Client: Which surface of the target does this minibinder cover? The target is a bacterial molybdate transport system regulatory protein.

Target sequence: MGKDRFTMRLHLWLEGDGGVVFGPGRAQLLAKVQECGSLRKAAEELGMSYRAAWGKIKKTEELIGKPLLEQSGTRKDGYSLTAFGRRLLESYTEWFRYVEKVSLEKARELFPWDIKPFE

Starting binder: MEYDYELLEELLSKVADRVDVEPVLRGNTAYIYIHLRLKNGKRVEVHAYIVRSGGKLSLYVNKDGRMEEVLVSKDPTEAIKRLAQEIVDMYKD

Predicted complex (target, then binder):
Amino acid sequence: MGKDRFTMRLHLWLEGDGGVVFGPGRAQLLAKVQECGSLRKAAEELGMSYRAAWGKIKKTEELIGKPLLEQSGTRKDGYSLTAFGRRLLESYTEWFRYVEKVSLEKARELFPWDIKPFE
Amino acid sequence: MEYDYELLEELLSKVADRVDVEPVLRGNTAYIYIHLRLKNGKRVEVHAYIVRSGGKLSLYVNKDGRMEEVLVSKDPTEAIKRLAQEIVDMYKD
């Protein structure tokens, strides 16, 4: 933190009747899978069990009716994002950045304080 | 497995019909967003984070808009169990 007075905090997720559909945790998980090519390695790097990571992805897939991951390469534990999974990650990332930007701009307009984004 | 989020979900089922624990790891901090549908049907969100520093874990829980340090420990499972207890205490009615 610099010498700024306040930090804007922002949390965005999509929720349906069945619960949380997609949020920052699943976005991070998908991004890590894309980076690693493996759900198991992604889970390990994010400090969660493979079963927990798999369960989060499967819940979203159930709620939206589309797969987010597909097996990739010759290894049984290799995964990559489906085309839809990649688009969902990209859309969430763009949505968050846009909301963060406009929220910060409006907050600085409305409040007399020096307001920073979180991070 | 560094943090047993499945255990957290299991323990929170004492007060909630639906539990979603969504961690986000940023550097040395796990930000934990907890979404509950309480057994009375009310939906609530609890925010917590765990900071790793100097071989220790510091657990912070948002209580009515204030982040309170509730535990310092070397054991990530102790931190998870304490977080579960804090939340159960908030909503056990």

Consultant: It covers loops bearing target His11, Trp13 and Val20, and a largely helical region bearing Pro24, Ala52 and the positively charged Arg26, Lys56 and Lys59. All structures and outcomes here are computed predictions, not laboratory measurements. Each variant changes the binder and is compared with the reference, the best design so far.

Client: If Pro23Lys is made, does binding suffer?

Consultant: Yes, predicted binding suffers. Proline, in the binder's first strand, rests against target Met48; lysine instead hydrogen-bonds to the backbone of target Leu46. Binder Tyr5 also loses Met48, so the new bond may not repay the lost nonpolar contact.

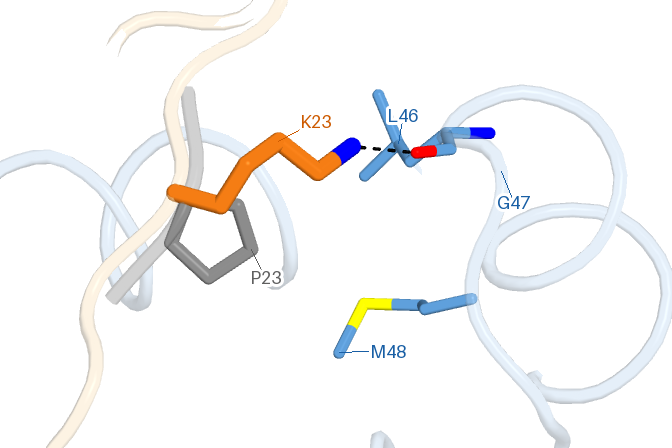
Pro23Lys near target Leu46 and Met48, with the old side chain gray, the new one orange and target residues blue. Only one of the repeated predictions is pictured each time, with dashes for its possible hydrogen bonds; only those that persist from model to model count as bonds in the text.

Client: Do Tyr5Phe and Leu25Arg together impair binding?

Consultant: Yes, modelled binding is impaired. In the first helix, phenylalanine keeps tyrosine's contact with target Met48. In the first strand, arginine keeps the backbone hydrogen bond to target Gln28 but loses leucine's contact with target Leu46. That loss is a plausible cause, though neither change is isolated.

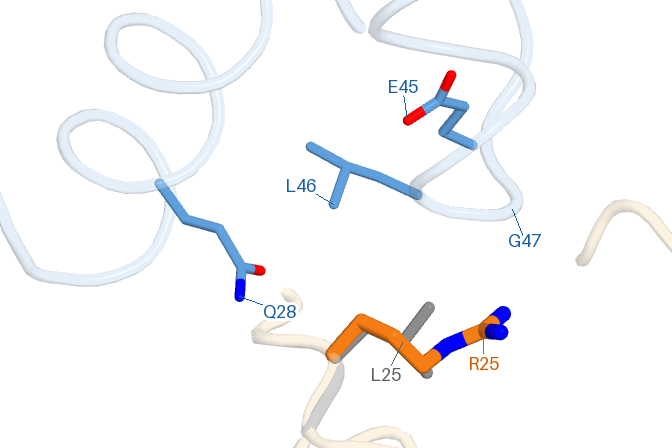
Leu25Arg near target Gln28 and Leu46.

Client: Is Arg18Ser a gain, a loss or neutral?

Consultant: Neutral, as predicted, so the reference stays. This first-strand arginine hydrogen-bonds to the backbone of target Asp17 and touches Gly18, while serine only grazes target Lys59. Binder Arg43 gains a bond to the backbone of target Gly16, which may compensate.

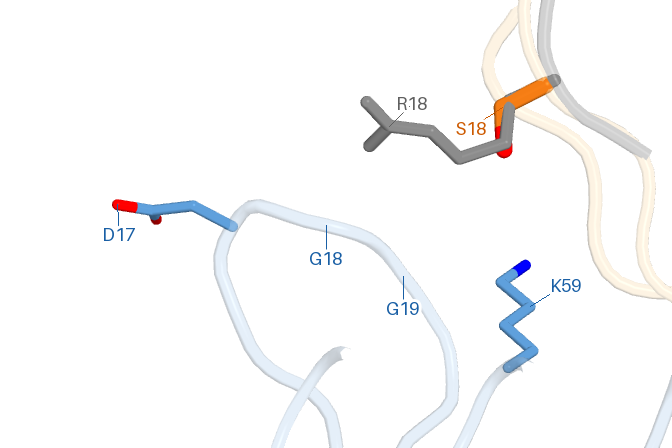
Arg18Ser near target Asp17, Gly18 and Lys59.

Client: Would binding suffer with Arg18Gln and Glu22Asp?

Consultant: No, predicted binding improves, and this becomes the reference. Glutamine keeps the bond to target Asp17. Further along the strand, the shorter aspartate retains hydrogen bonds to the backbone of target Gly25 and Arg26, gives up touching Gly23 and Pro24, and adds a salt bridge to that arginine. Target Lys56 now meets binder Pro23 and loses its bridge to binder Asp20. The new charge pairing may explain the gain, but the two changes cannot be separated.

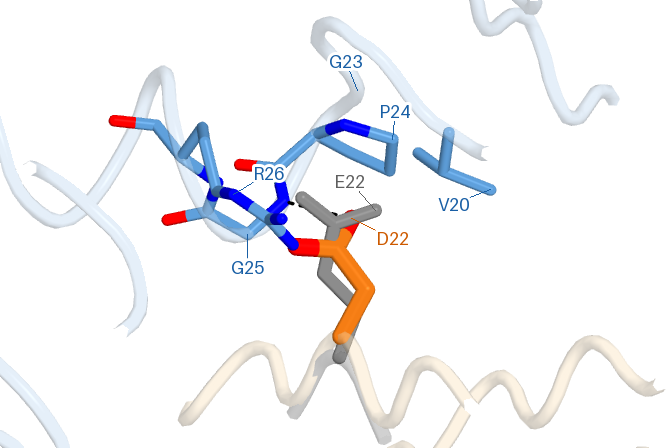
Glu22Asp near target Gly25 and Arg26.

Client: Does Arg43Gln impair binding?

Consultant: Yes, it is expected to. This third-strand arginine forms a salt bridge with target Glu15 and bonds to the backbone of target Asp17. Glutamine offers just a hydrogen bond to Glu15, suggesting that this acidic loop prefers a positive partner.

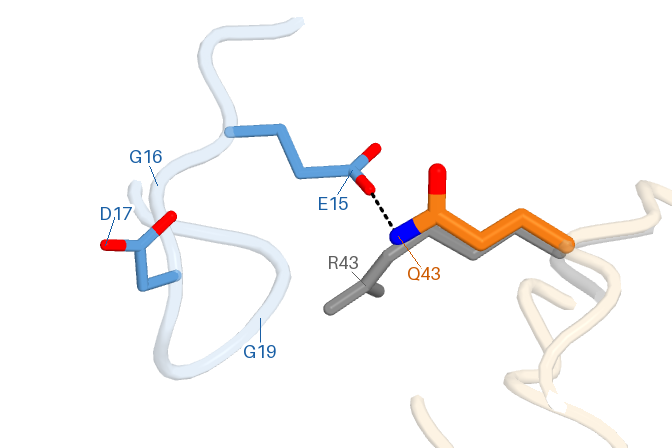
Arg43Gln near target Glu15 and Asp17.

Client: How would you label Tyr33Gln: gain, loss or neutral?

Consultant: A predicted loss. Tyrosine, on the second strand, lies against target His11 and Pro24. Glutamine touches and hydrogen-bonds to His11 but leaves Pro24. A broad ring probably suits these cyclic residues better than a slender polar chain.

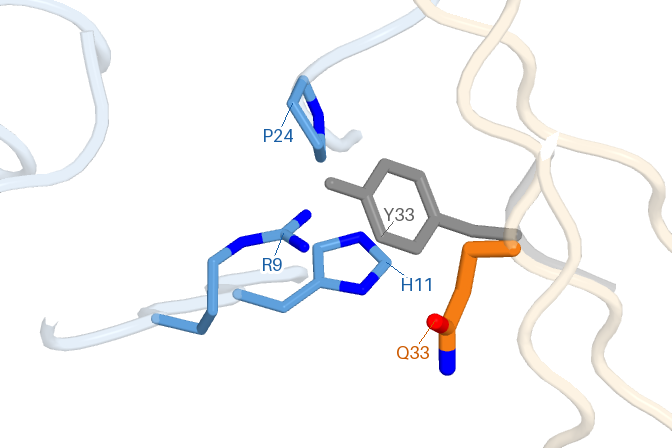
Tyr33Gln near target His11 and Pro24.

Client: If Glu9Lys and Tyr33Ile are made, does binding suffer?

Consultant: Yes, computed binding suffers greatly. Reversing the charge in the first helix removes the salt bridge to target Lys56, leaving no stable contact there. Isoleucine keeps target His11 but loses Pro24, and binder Gln18 loses its bond to target Asp17. Either change could contribute.

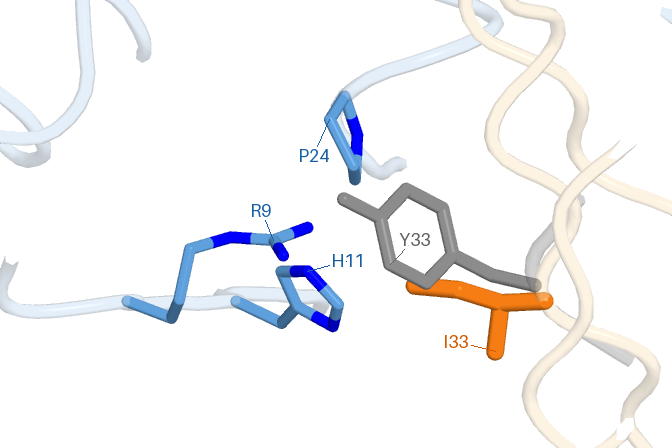
Tyr33Ile near target His11 and Pro24.

Client: Does Val24Ser weaken binding?

Consultant: Yes, severely, in the prediction. This first-strand valine sits against target Pro24. With serine, the binder cannot be placed reliably, so there are no new contacts to interpret. A small polar group may be a poor substitute at this hydrophobic spot.

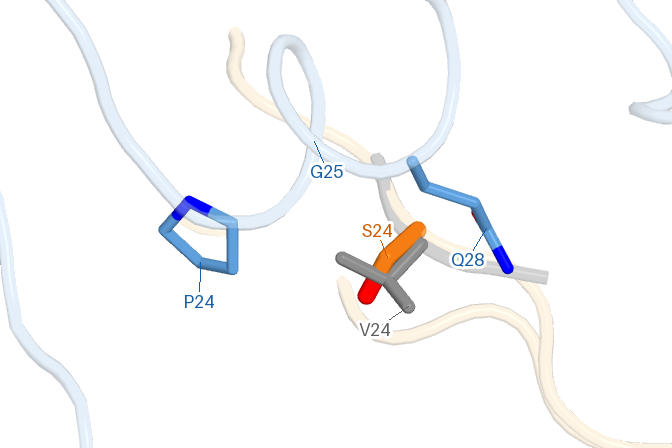
Val24Ser near target Pro24, Gly25 and Gln28.

Client: Gain, loss or neutral for Glu6Leu?

Consultant: A predicted gain, carried forward into the reference. Both side chains reach from the first helix to target Arg51 and Ala52, though leucine gives up the salt bridge to Arg51. Alanine's methyl group and arginine's hydrocarbon stem plausibly favor a nonpolar neighbor, and exposed salt bridges often contribute little.

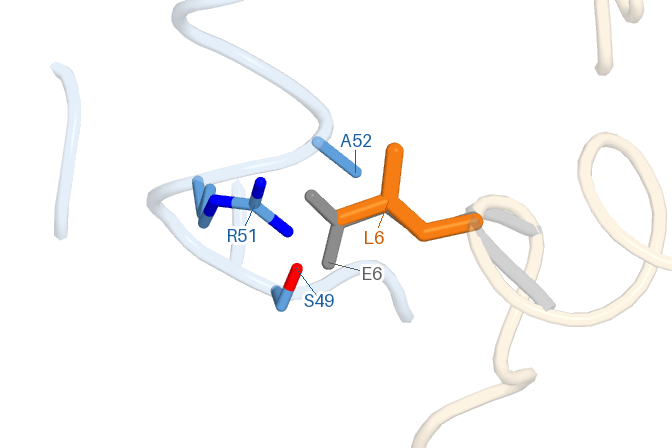
Glu6Leu near target Arg51 and Ala52.

Client: Would binding suffer with Glu2Ile and Tyr33Trp?

Consultant: No, it is predicted to hold steady, and neither change is kept. In the binder's opening loop, isoleucine retains target Gly47 and Met48 but loses Ser49. Tryptophan retains target His11 without Pro24, so an aromatic ring may matter more than that particular contact.

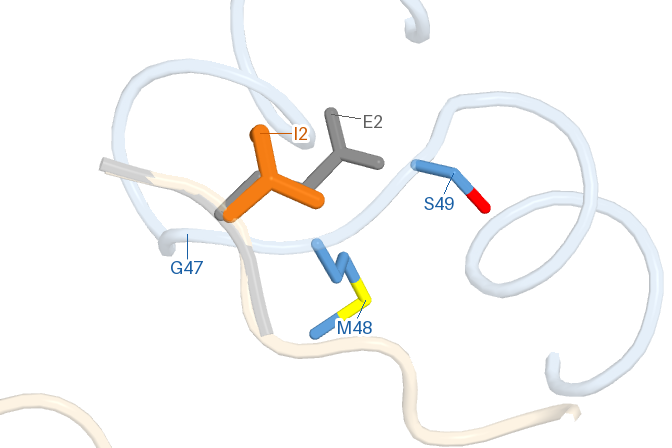
Glu2Ile near target Gly47, Met48 and Ser49.

Client: Does Tyr33Trp with Glu45Val impair binding?

Consultant: No, modelled binding is left intact, and the reference stays. Here tryptophan touches target His11 and Pro24 and hydrogen-bonds to the histidine. On the third strand, valine meets target Trp13 as glutamate does. Binder His47 gains a hydrogen bond to target Arg9, but the added bonds bring no clear benefit.

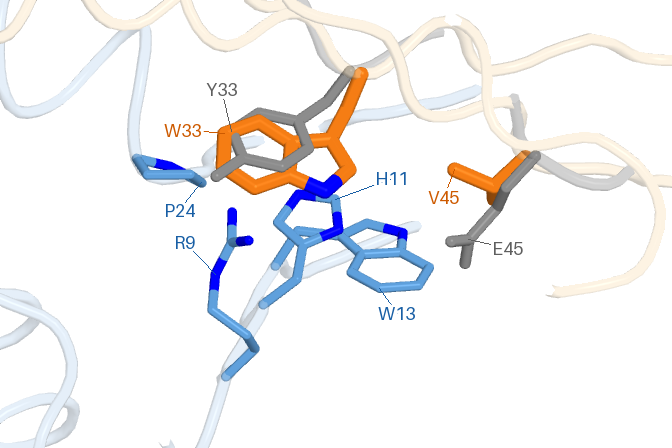
Tyr33Trp and Glu45Val near target His11, Trp13 and Pro24.

Client: Which label fits His47Ala?

Consultant: Neutral for predicted binding, so it is not kept. This third-strand histidine only brushes target His11, and alanine makes no lasting contact, so there seems little to lose.

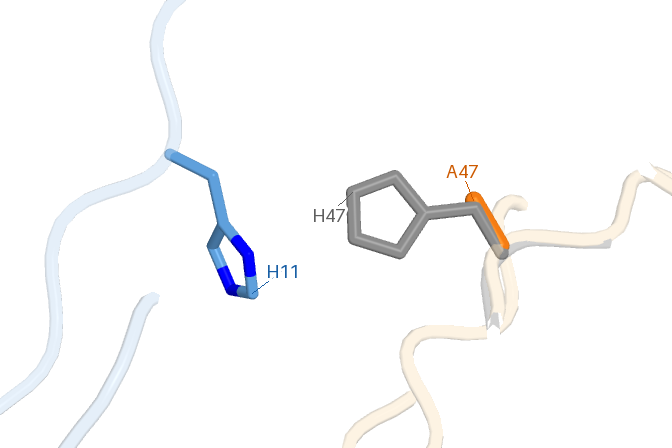
His47Ala near target His11.

Client: If Pro23Lys and Tyr33Trp are combined, does binding suffer?

Consultant: Yes, predicted binding drops sharply. Lysine trades proline's contact with target Lys56 for a bond to the backbone of target Leu46, and tryptophan touches only target His11. Binder Asp22 shifts toward target His11 and Pro24, losing its hydrogen bond and salt bridge to target Arg26. Since tryptophan is tolerated elsewhere, lysine is the likelier cause.

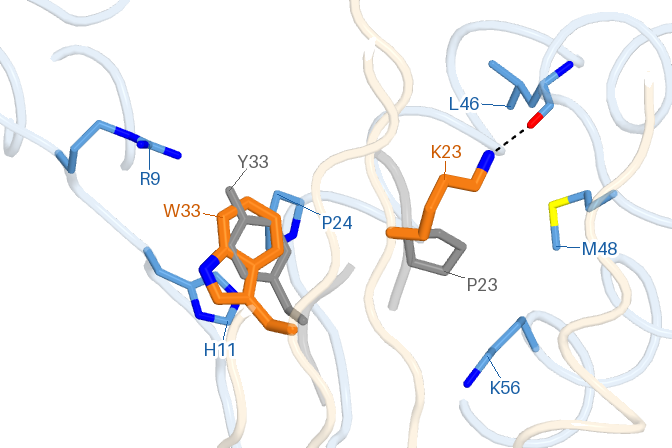
Pro23Lys and Tyr33Trp near target His11, Leu46 and Lys56.

Client: Does Ile34Ala impair binding?

Consultant: No, computed binding is about the same, and the reference stands. Neither side chain at this second-strand position makes a persistent contact with the target, which fits that result.

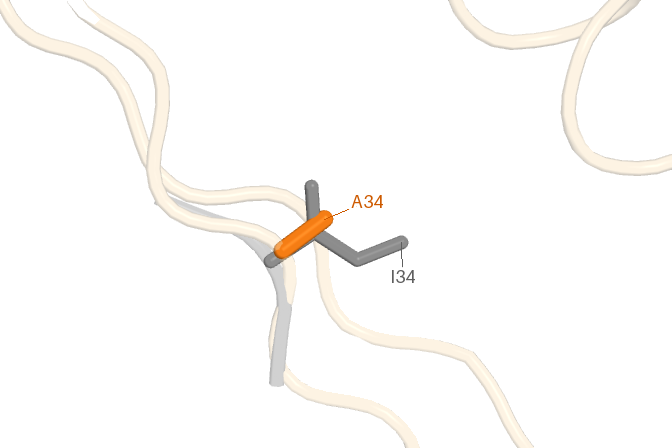
Ile34Ala, with no target residue close enough to be drawn.

Client: Is Asp20Glu a gain, a loss or neutral?

Consultant: A large predicted loss. Both acids, on the first strand, touch target Val20 and form salt bridges with target Arg26 and Lys59. Binder Asp22 stops resting against target Gly25, but the contacts hardly explain so large a drop. Perhaps the longer chain strains the fit.

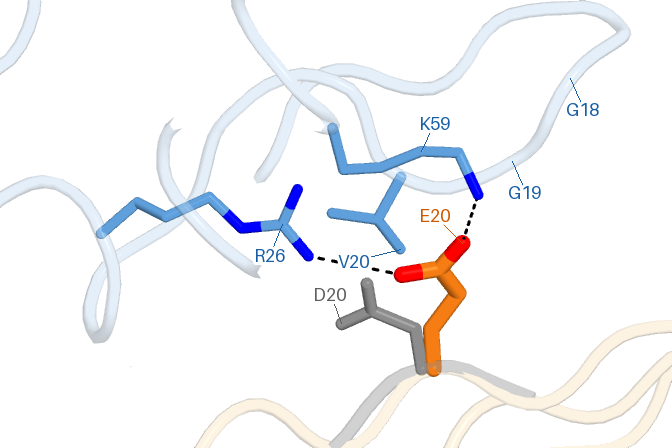
Asp20Glu near target Val20, Arg26 and Lys59.

Client: Would binding suffer with Pro23Lys alone on the current reference?

Consultant: Yes, it is expected to suffer greatly. Lysine loses proline's contact with target Lys56, although it touches target Leu46 and Met48 and bonds to the Leu46 backbone. Since lysine fares poorly with or without Met48 contact, proline's rigid backbone may be what matters, or added positive charge may be unwelcome near Lys56.

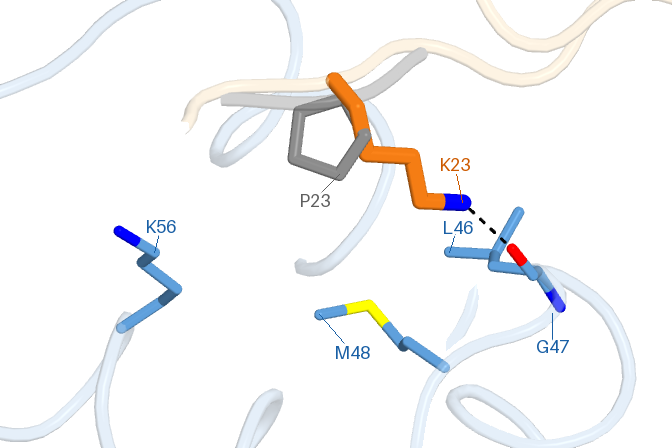
Pro23Lys near target Leu46, Met48 and Lys56.

Client: Do Glu2Gln and Leu6Gln impair binding?

Consultant: Yes, predicted binding weakens. Binder Gln2 keeps the contacts with target Gly47, Met48 and Ser49, whereas binder Gln6 retains target Arg51 but loses Ala52. That fits a nonpolar preference at position 6, without isolating it.

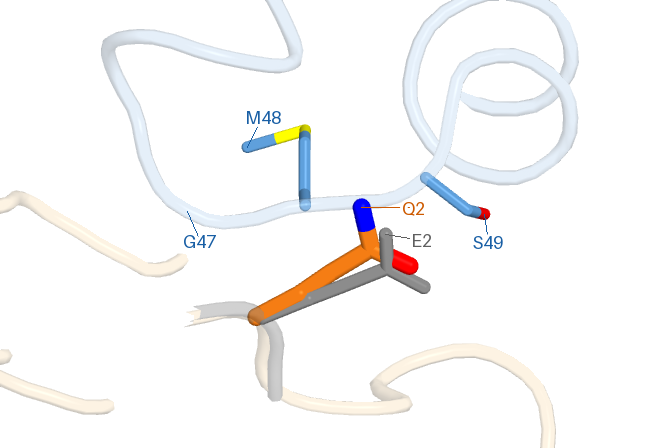
Glu2Gln near target Gly47, Met48 and Ser49.

Client: How would you label Val24Met with Tyr33Ser?

Consultant: A loss in modelled binding. Methionine meets target Gln28 instead of Pro24, while serine loses Pro24 and scarcely reaches target His11, which binder His47 now contacts. Uncovering that proline may be the cost, though either change could be responsible.

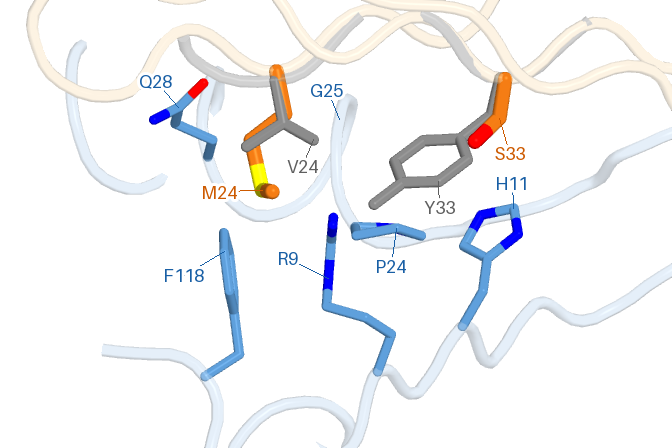
Val24Met and Tyr33Ser near target His11, Pro24 and Gln28.

Client: Which design is best overall?

Consultant: The one carrying Glu6Leu, Arg18Gln and Glu22Asp. It is predicted to bind far better than the start, with a confidently modelled interface.

Final binder: MEYDYLLLEELLSKVADQVDVDPVLRGNTAYIYIHLRLKNGKRVEVHAYIVRSGGKLSLYVNKDGRMEEVLVSKDPTEAIKRLAQEIVDMYKD

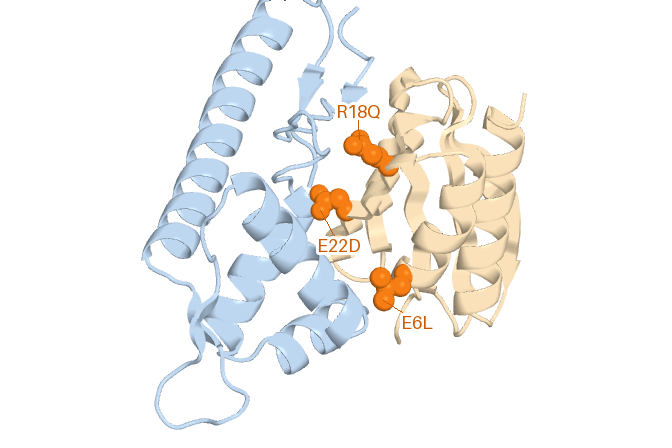
The final complex, with the target pale blue, the binder pale orange, and Glu6Leu, Arg18Gln and Glu22Asp as orange spheres.

Client: What does this target want from a binder?

Consultant: The predictions favor a first strand with short acids at binder positions 20 and 22, both facing target Arg26 and the former also Lys59. They favor proline at 23, valine at 24 against target Pro24, and probably leucine at 25 against target Leu46. Around that strand, they favor leucine at binder position 6, an aromatic ring at 33 beside target His11, a positive charge at 43 for target Glu15, and possibly an acid at 9 for target Lys56.

Binder positions 2, 18, 34, 45 and 47 appear more tolerant. The predictions argue against lengthening the acid at 20, placing lysine at 23 or serine at 24, and removing the ring at 33 or the charge at 43, even when the replacement offers a new hydrogen bond.